# Designing a minibinder against a bacterial replication protein

The target was a bacterial replication protein, possibly a single domain of it.

Target sequence: MAKKLPPAKDWKSREIKDWNSHTFFAYLCDAHRQRRGIDYFSAKGIKIDVSMIKRMYDEFGKEETKMFIDECLKQYRGSAQFKVATFWFMSTYMKAQVMPDVQLAMQRQKQIAVEQDDMDDIEF

Starting binder sequence: NEEDDELTPEEWIELYIEIIIEIIREIRELLQRIENSGTITEEDIRELIALLKALMFSLIELERAQ

Backbone model:
């Protein structure tokens, strides 16, 4: 029997494996405001945003999708026309460049964890 | 309870057609400005490249939705 989960929009209270498209959307809105200083606006509607998010985490994974959002917001250089870093902009303009970097970063995190285990076993 | 938030194949096709039309409009406006000014700036080149990459991606996604 599945355990009861916190509300889907409460991303802080859910582990990433339990995030759904609405959890990711709530995260995106909070991260965008924190990083960009303005509220997120769903230029093509929330249903499109959540559907594109779901397609991405179904294809690449939820941890990868969260890191993708984080990296896109870090790299985003707004313009007069694209002041909001929308998910459709991320998916259309940034995915081909950013997702490989995300996958490399995840591989580095796994390698660092292995190296820390090895170093902890070494006496000086 | 998660609602059914998935787009149908037809809705995906419609979405990418709208995106493609918008990108083409952006390209047309950029080319018109360049033609009117008679100059191409480094920023114009970067913007055109970004628009063309977005167009190629959107065309691939449209074909995939078929």
């Amino acid at each position: 029997m599945a355990k009861k989960l916190p509300p889907a929009k409460d991303w802080k209270s859910r582990e990433i494996k339990d995030w759904n498209s609405h959890t990711f959307f709530a995260y995106l809105c909070d991260a965008h405001r924190q990083r960009r200083g303005i509220d997120y606006f769903s230029a093509k509607g929330i249903k499109i945003d959540v559907s594109m998010i779901k397609r991405m985490y179904d294809e690449f994974g939820k941890e990868e999708t969260k890191m993708f959002i984080d990296e896109c917001l870090k790299q985003y250089r707004g313009s007069a026309q694209f002041k909001v870093a929308t998910f459709w902009f991320m998916s259309t303009y940034m995915k081909a460049q950013v997702m490989p970097d995300v996958q490399l970063a995840m591989q580095r995190q796994k390698q660092i964890a292995v190296e820390q285990d090895d170093m902890d076993d070494i006496e000086f | 309870n998660e609602e059914d938030d998935e787009l149908t194949p037809e809705e995906w096709i419609e979405l990418y057609i709208e995106i493609i039309i918008e990108i083409i409009r952006e390209i047309r406006e950029l080319l018109q400005r360049i033609e009117n000014s008679g100059t191409i700036t480094e920023e114009d080149i970067r913007e055109l490249i970004a628009l063309l990459k977005a167009l190629m991606f959107s065309l691939i996604e449209l074909e995939r939705a078929q």

All structures and binding outcomes here came from computation, and none was measured.

## The binder's first helix and N-terminal loop

The first design changed Leu15 to Tyr in the binder's first helix. The starting binder could not be placed reliably on the target, so the leucine had no known partners. The mutation was evaluated for its effect on binding, and the prediction was unfavorable. The mutant had no dependable placement either, leaving no structural explanation, and Leu15 stayed.

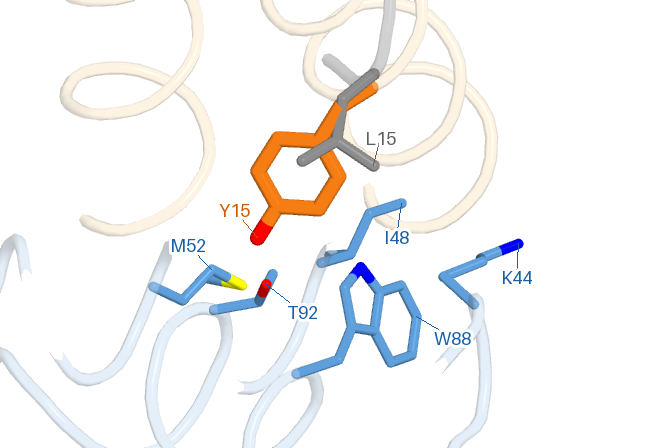
Leu15 to Tyr near target Lys44, Ile48, Met52, Trp88 and Thr92, with the old side chain gray, the new one orange and target residues blue. Throughout, dashed lines are the polar contacts of just the one model drawn; the text goes by what most predictions agree on, which may be fewer bonds.

Next came Glu2 to Gln in the N-terminal loop, where the glutamate's contacts were equally unknown. The calculations indicated that it was neutral toward complex formation. Removing this charge did not settle how the binder docked, and the starting sequence remained the baseline.

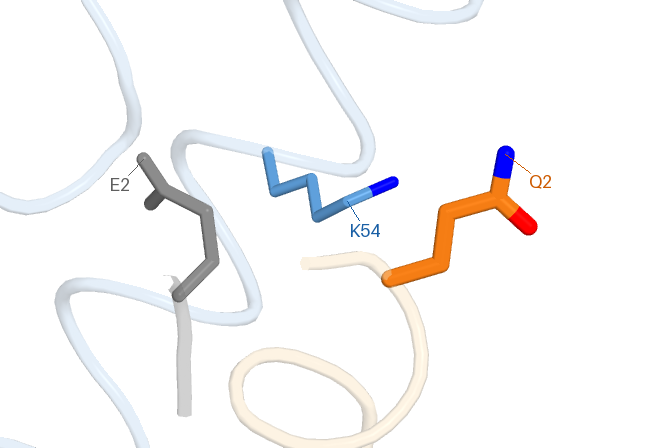
Glu2 to Gln near target Lys54, with the old binder superposed on the new pose.

Two mutations then came together, Asp5 to Tyr in the loop and Phe57 to Asp in the second helix, neither old residue having assignable contacts. This mutant looked like an improvement in predicted binding, and it became the baseline. There was now a credible complex, with Tyr5 lying against target His22, Lys47 and Val50, and Asp57 grazing target Lys95 and Ala96. An aromatic ring plausibly suited the first patch and an acid the neighborhood of a lysine, but the credit could not be divided.

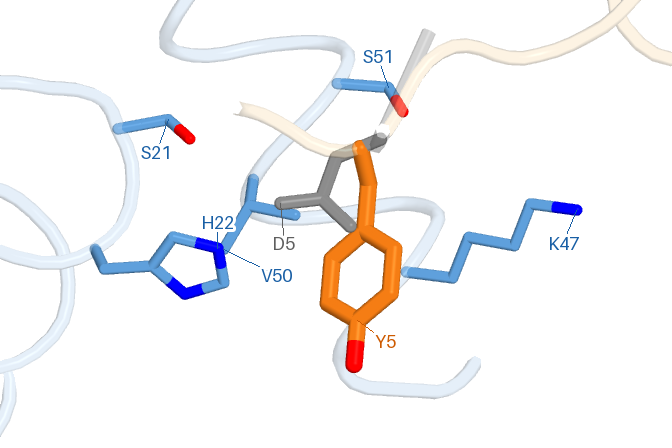
Asp5 to Tyr with target Ser21, His22, Lys47, Val50 and Ser51.

The next design paired Trp12 to Phe with Ala54 to Ile. In the first helix, Trp12 had rested on target Ser51, Met52 and Arg55; in the second, Ala54 had sat against target Thr92 and Tyr93. The pair was expected to weaken the complex, and it was dropped. The docking became uncertain again. The smaller ring may have covered too little surface, or the isoleucine may have crowded a close approach.

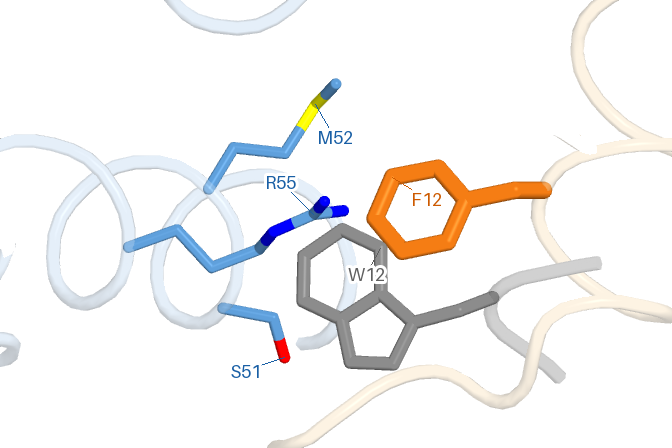
Trp12 to Phe with target Ser51, Met52 and Arg55.

Tyr5 to Phe removed the hydroxyl from the loop ring that touched target His22, Lys47 and Val50. The resulting binder was predicted to be about as tight as the baseline, and Tyr5 was retained. Phenylalanine kept Lys47 and Val50 but lost His22, while binder Glu26 picked up packing on target Tyr93. The hydroxyl therefore seemed dispensable.

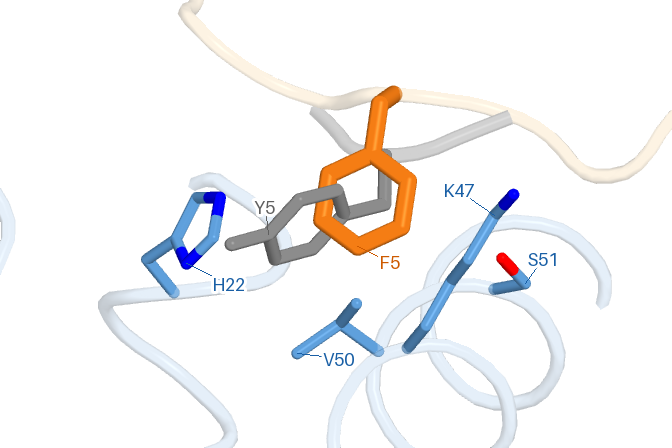
Tyr5 to Phe with target His22, Lys47, Val50 and Ser51.

## The second helix beside target Ala96

Lys53 to Leu altered a second-helix residue that leaned on target Ala96. By the prediction, it likely made the binder tighter, and it was carried forward. Leucine touched the same alanine, so no new partner accounted for the gain. A nonpolar side chain may have suited that methyl group better, and losing a positive charge near target Lys95 may also have helped.

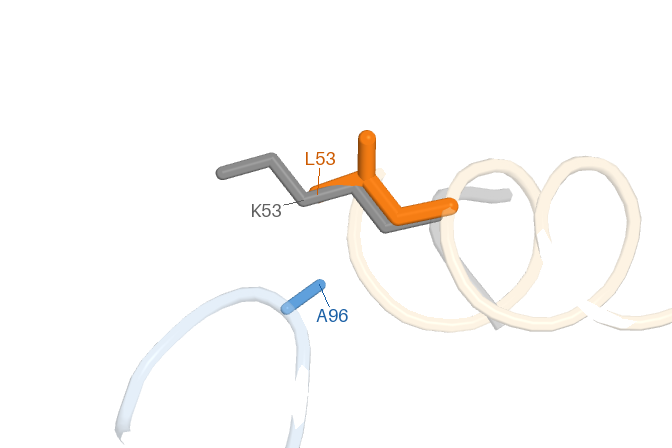
Lys53 to Leu with target Ala96.

## The loop along target Lys47 to Lys54

Glu6 to Asn shortened and neutralized a loop residue that packed against target Lys54 and formed a salt bridge with it. The computed call on binding was strongly unfavorable, and Glu6 stayed. The binder no longer had a well-defined position. Asparagine probably offered too little, having neither the charge for that salt bridge nor much surface to lay along the lysine.

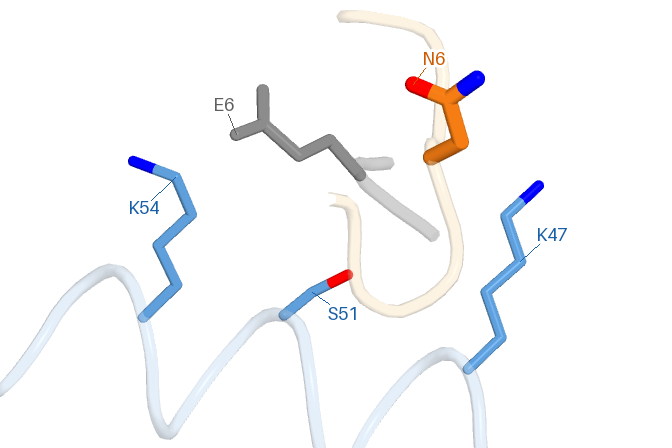
Glu6 to Asn, overlaid on the earlier pose, with target Lys47, Ser51 and Lys54.

Glu2 to Ala trimmed a loop residue that had no persistent contact with the target. The calculations indicated that it disfavored complex formation, so it was discarded. Alanine found no steady partner either, and the contacts did not explain the loss. Since glutamine had been tolerated in the starting sequence, a long polar side chain may have mattered more than charge.

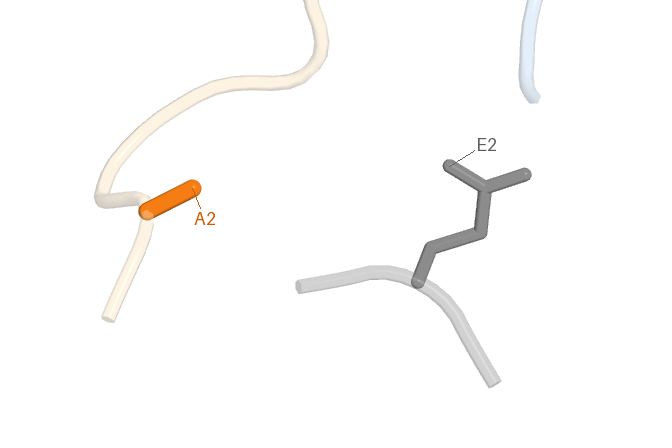
Glu2 to Ala, with the old binder superposed on the new pose and no target residue near enough to draw.

Leu7 to Asp put an acid where the loop's leucine had nestled against target Lys47, Ile48 and Ser51, with its backbone hydrogen-bonded to Ser51. In the model, this mutant looked like a large step backward, and it went no further. No reliable docking survived. Despite the nearby lysine, the site apparently called for a nonpolar group, and a carboxylate would be costly to strip of water against Ile48.

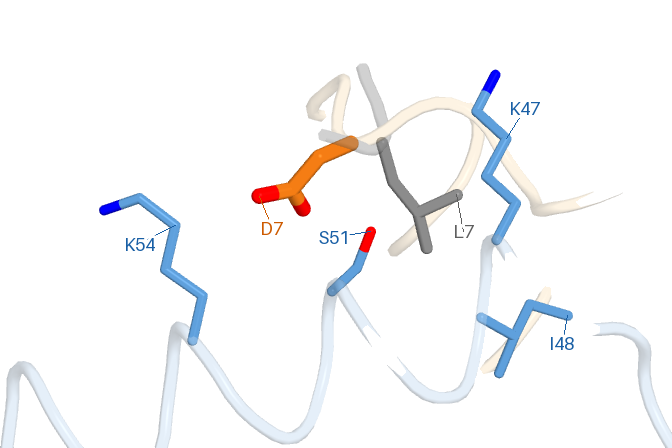
Leu7 to Asp, overlaid on the earlier pose, with target Lys47, Ile48, Ser51 and Lys54.

Glu6 to Tyr returned to the loop glutamate that packed and paired with target Lys54. It was expected to strengthen the complex, and it joined the baseline. Tyr6 hydrogen-bonded to target Ser21 and spread over Val50, Ser51 and Lys54. Binder Leu53 also reached target Gln97, while Tyr5 let go of Val50. The salt bridge was evidently replaceable. Taken with the asparagine result, this suggested that position 6 needed enough reach to engage Lys54, whether by charge or by a broad ring.

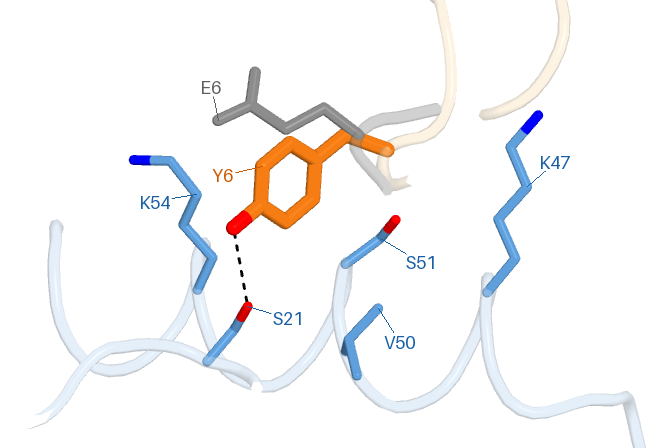
Glu6 to Tyr with target Ser21, Lys47, Val50, Ser51 and Lys54.

## The first helix facing target Trp88 and Tyr93

Glu26 to Asn changed a first-helix residue that hydrogen-bonded to target Tyr93. The resulting binder was computed to be about as tight as the baseline, which kept its glutamate. Asparagine made the same hydrogen bond, though binder Leu53 slipped off target Gln97. A neutral polar group seemed to serve as well as an acid here.

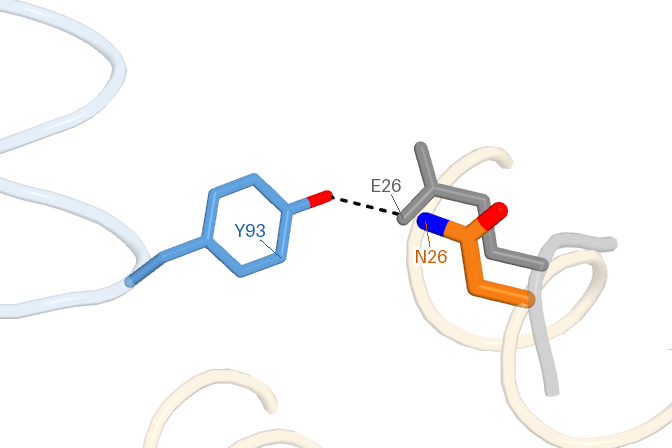
Glu26 to Asn with target Tyr93.

Ile19 to Gln replaced a first-helix residue that only brushed target Lys44, Met52 and Thr92. According to the model, it likely tightened binding, and it was adopted. Gln19 packed on target Trp88 and Thr92 and hydrogen-bonded to the threonine. Its neighbors adjusted: binder Leu15 reached Trp88, Glu22 hydrogen-bonded to Trp88, and Tyr16 traded packing on target Met52 for a hydrogen bond to Arg55. Binder Glu26 lost its hydrogen bond to Tyr93, and Ala54 left Thr92. The longer side chain, with its polar tip, probably seated the helix better than the loosely fitting isoleucine had.

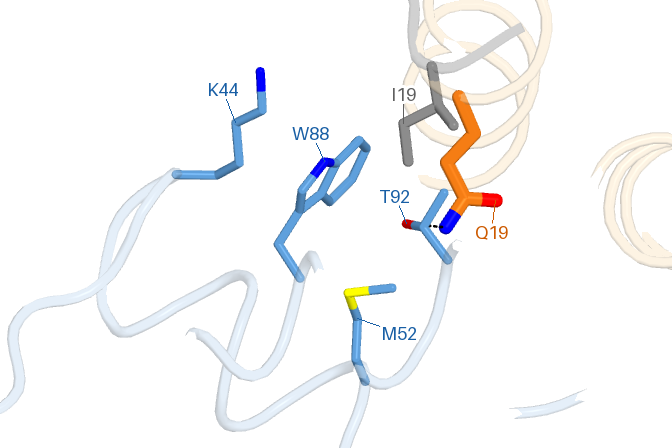
Ile19 to Gln with target Lys44, Met52, Trp88 and Thr92.

Glu26 to Lys was then combined with Ala50 to Leu in the second helix. Glu26 had been resting on target Tyr93, and Ala50 had just skimmed target Gln97. The predicted effect on binding was strongly unfavorable, and neither was kept. Lys26 made only glancing contact with target Phe82 and Tyr93, while Leu50 packed on Tyr93.

Elsewhere, binder Gln19 gained a hydrogen bond to target Trp88, Ala54 regained Thr92, and Glu61 paired with Arg55. However, binder Leu15 lost Met52 and Trp88, and Glu18 lost its salt bridge to Lys44. The added bulk or the reversed charge may have shifted the helices, but neither could be blamed alone.

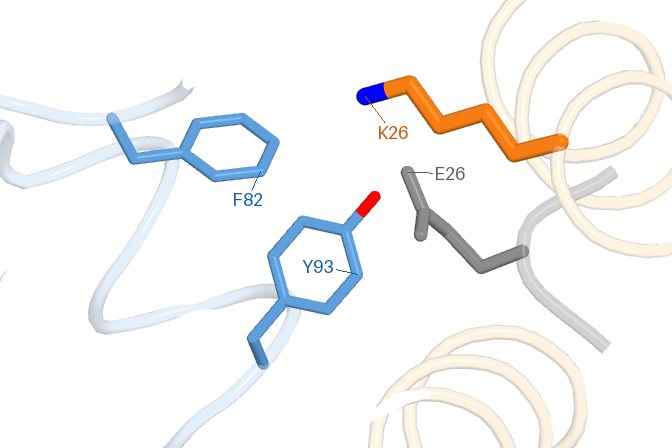
Glu26 to Lys with target Phe82 and Tyr93.

## The surface around target Ile48 and Lys44

Leu15 to Ile reshaped the first-helix side chain that lay against target Ile48, Met52 and Trp88. The calculations indicated that it favored complex formation, and it became the baseline. Isoleucine held Ile48 and Trp88 but gave up Met52. The loop moved too: binder Glu2 packed on target Ala8 and hydrogen-bonded to its backbone, and the backbone of Glu3 bonded to target His22, while Tyr6 released Ser21, Val50 and Ser51.

The gain may have come from this repositioning, since the local contacts did not explain it. A compact aliphatic residue seemed to suit position 15, consistent with the earlier tyrosine result, although that came from a binder with no settled placement.

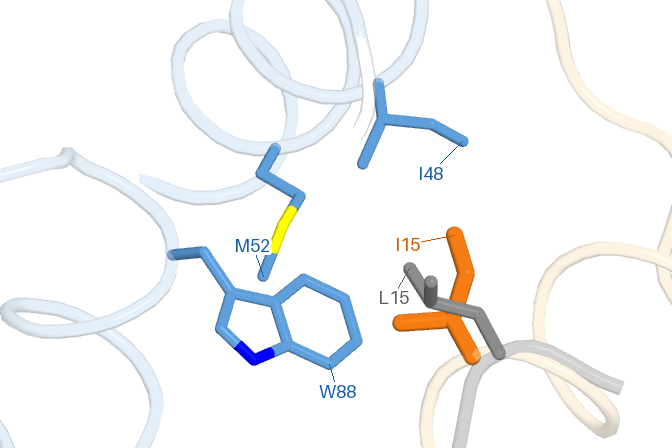
Leu15 to Ile with target Ile48, Met52 and Trp88.

Leu7 to Lys placed a positive charge at the loop position now packed against target Lys47 and Ser51. This mutant looked like a major step backward in predicted binding, and leucine stayed. The binder again lost any clear position. Repulsion from Lys47 could have contributed, but aspartate had also fared badly, so the simpler inference was that this site needed hydrophobic packing.

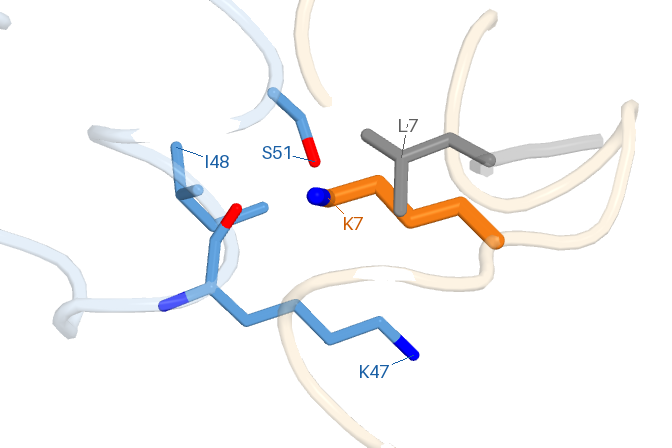
Leu7 to Lys, overlaid on the earlier pose, with target Lys47, Ile48 and Ser51.

Glu22 to Tyr replaced a well-connected first-helix residue, which formed a salt bridge with target Lys44, hydrogen-bonded to Trp88 and Tyr93, and packed on Trp88. The mutation was expected to weaken the complex greatly, and it was set aside. Tyrosine kept only the packing on Trp88. Binder Ile15 shifted from Trp88 to Met52, Glu18 came off Trp88, and Ile23 came off Tyr93. The ring apparently could not replace the carboxylate's polar network, and its bulk probably displaced the neighbors.

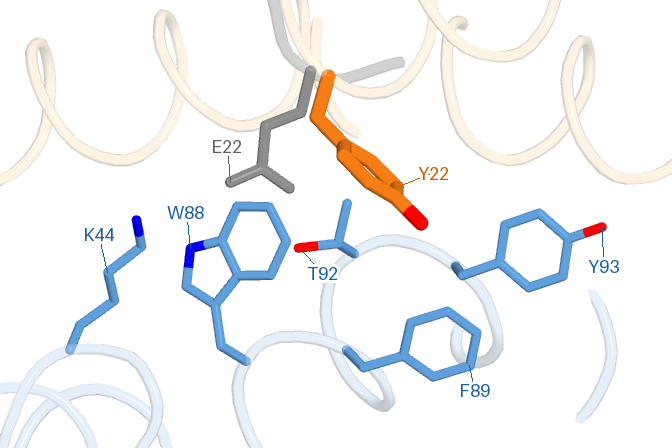
Glu22 to Tyr with target Lys44, Trp88, Phe89, Thr92 and Tyr93.

Glu18 to Lys reversed the charge one helical turn away, where the glutamate paired with target Lys44 and lay against Trp88. The resulting binder was predicted to be looser than the baseline, and Glu18 was retained. Lysine still packed on Trp88, but the salt bridge was gone. Putting a like charge near Lys44 probably added to the cost.

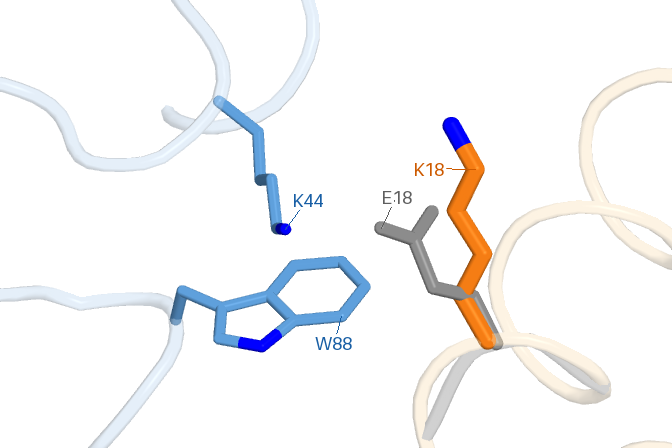
Glu18 to Lys with target Lys44 and Trp88.

## What the target wants from a binder

The best design carried Asp5 to Tyr, Glu6 to Tyr, Leu15 to Ile, Ile19 to Gln, Lys53 to Leu and Phe57 to Asp. Its predicted binding was far better than that of the starting sequence, and its interface was modelled with confidence.

Final binder sequence: NEEDYYLTPEEWIEIYIEQIIEIIREIRELLQRIENSGTITEEDIRELIALLLALMDSLIELERAQ

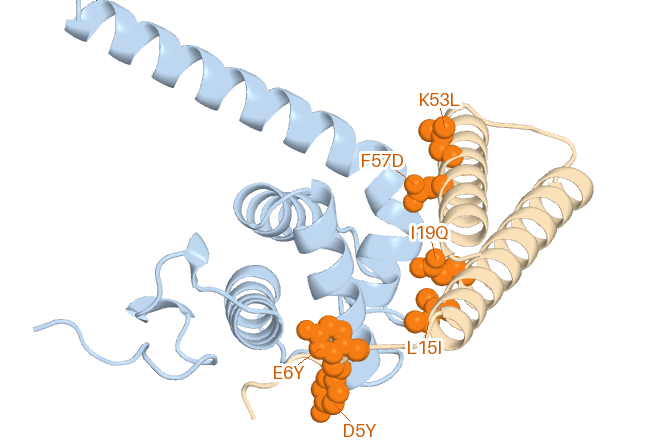
The whole final complex, with the target pale blue, the binder pale orange and side chains that differ from the start as orange spheres.

In the binder's loop, the predictions favored aromatic rings at positions 5 and 6, the first against target His22, Lys47 and Val50 and the second against Lys54. They favored leucine at 7, on target Lys47 and Ser51. Glu2 was worth keeping, and it ended up against target Ala8 and paired with Arg14.

Along the first helix, the predictions favored isoleucine at 15 against target Ile48 and Trp88, glutamine at 19 to bond with Thr92, and glutamates at 18 and 22 for Lys44, with Glu22 also bonding to Trp88 and Tyr93. Position 26 accepted glutamate or asparagine. Trp12 covered target Ser51, Met52 and Arg55, though it was never changed alone.

On the second helix, they favored leucine at 53, near target Ala96 and Gln97. Binder Asp57 and Glu61 paired with target Lys95, and Arg64 with Glu59, but none of these was tested in isolation.

The predictions argued most strongly against either charge at binder position 7, asparagine at 6 and tyrosine at 22, and also against lysine at 18, alanine at 2 and, less certainly, tyrosine at 15. Phe12 with Ile54 and Lys26 with Leu50 were disfavored as pairs. Overall, they favored nonpolar packing along the target helix from Lys47 to Arg55, with acids and amides placed to meet Lys44, Trp88, Thr92 and Tyr93.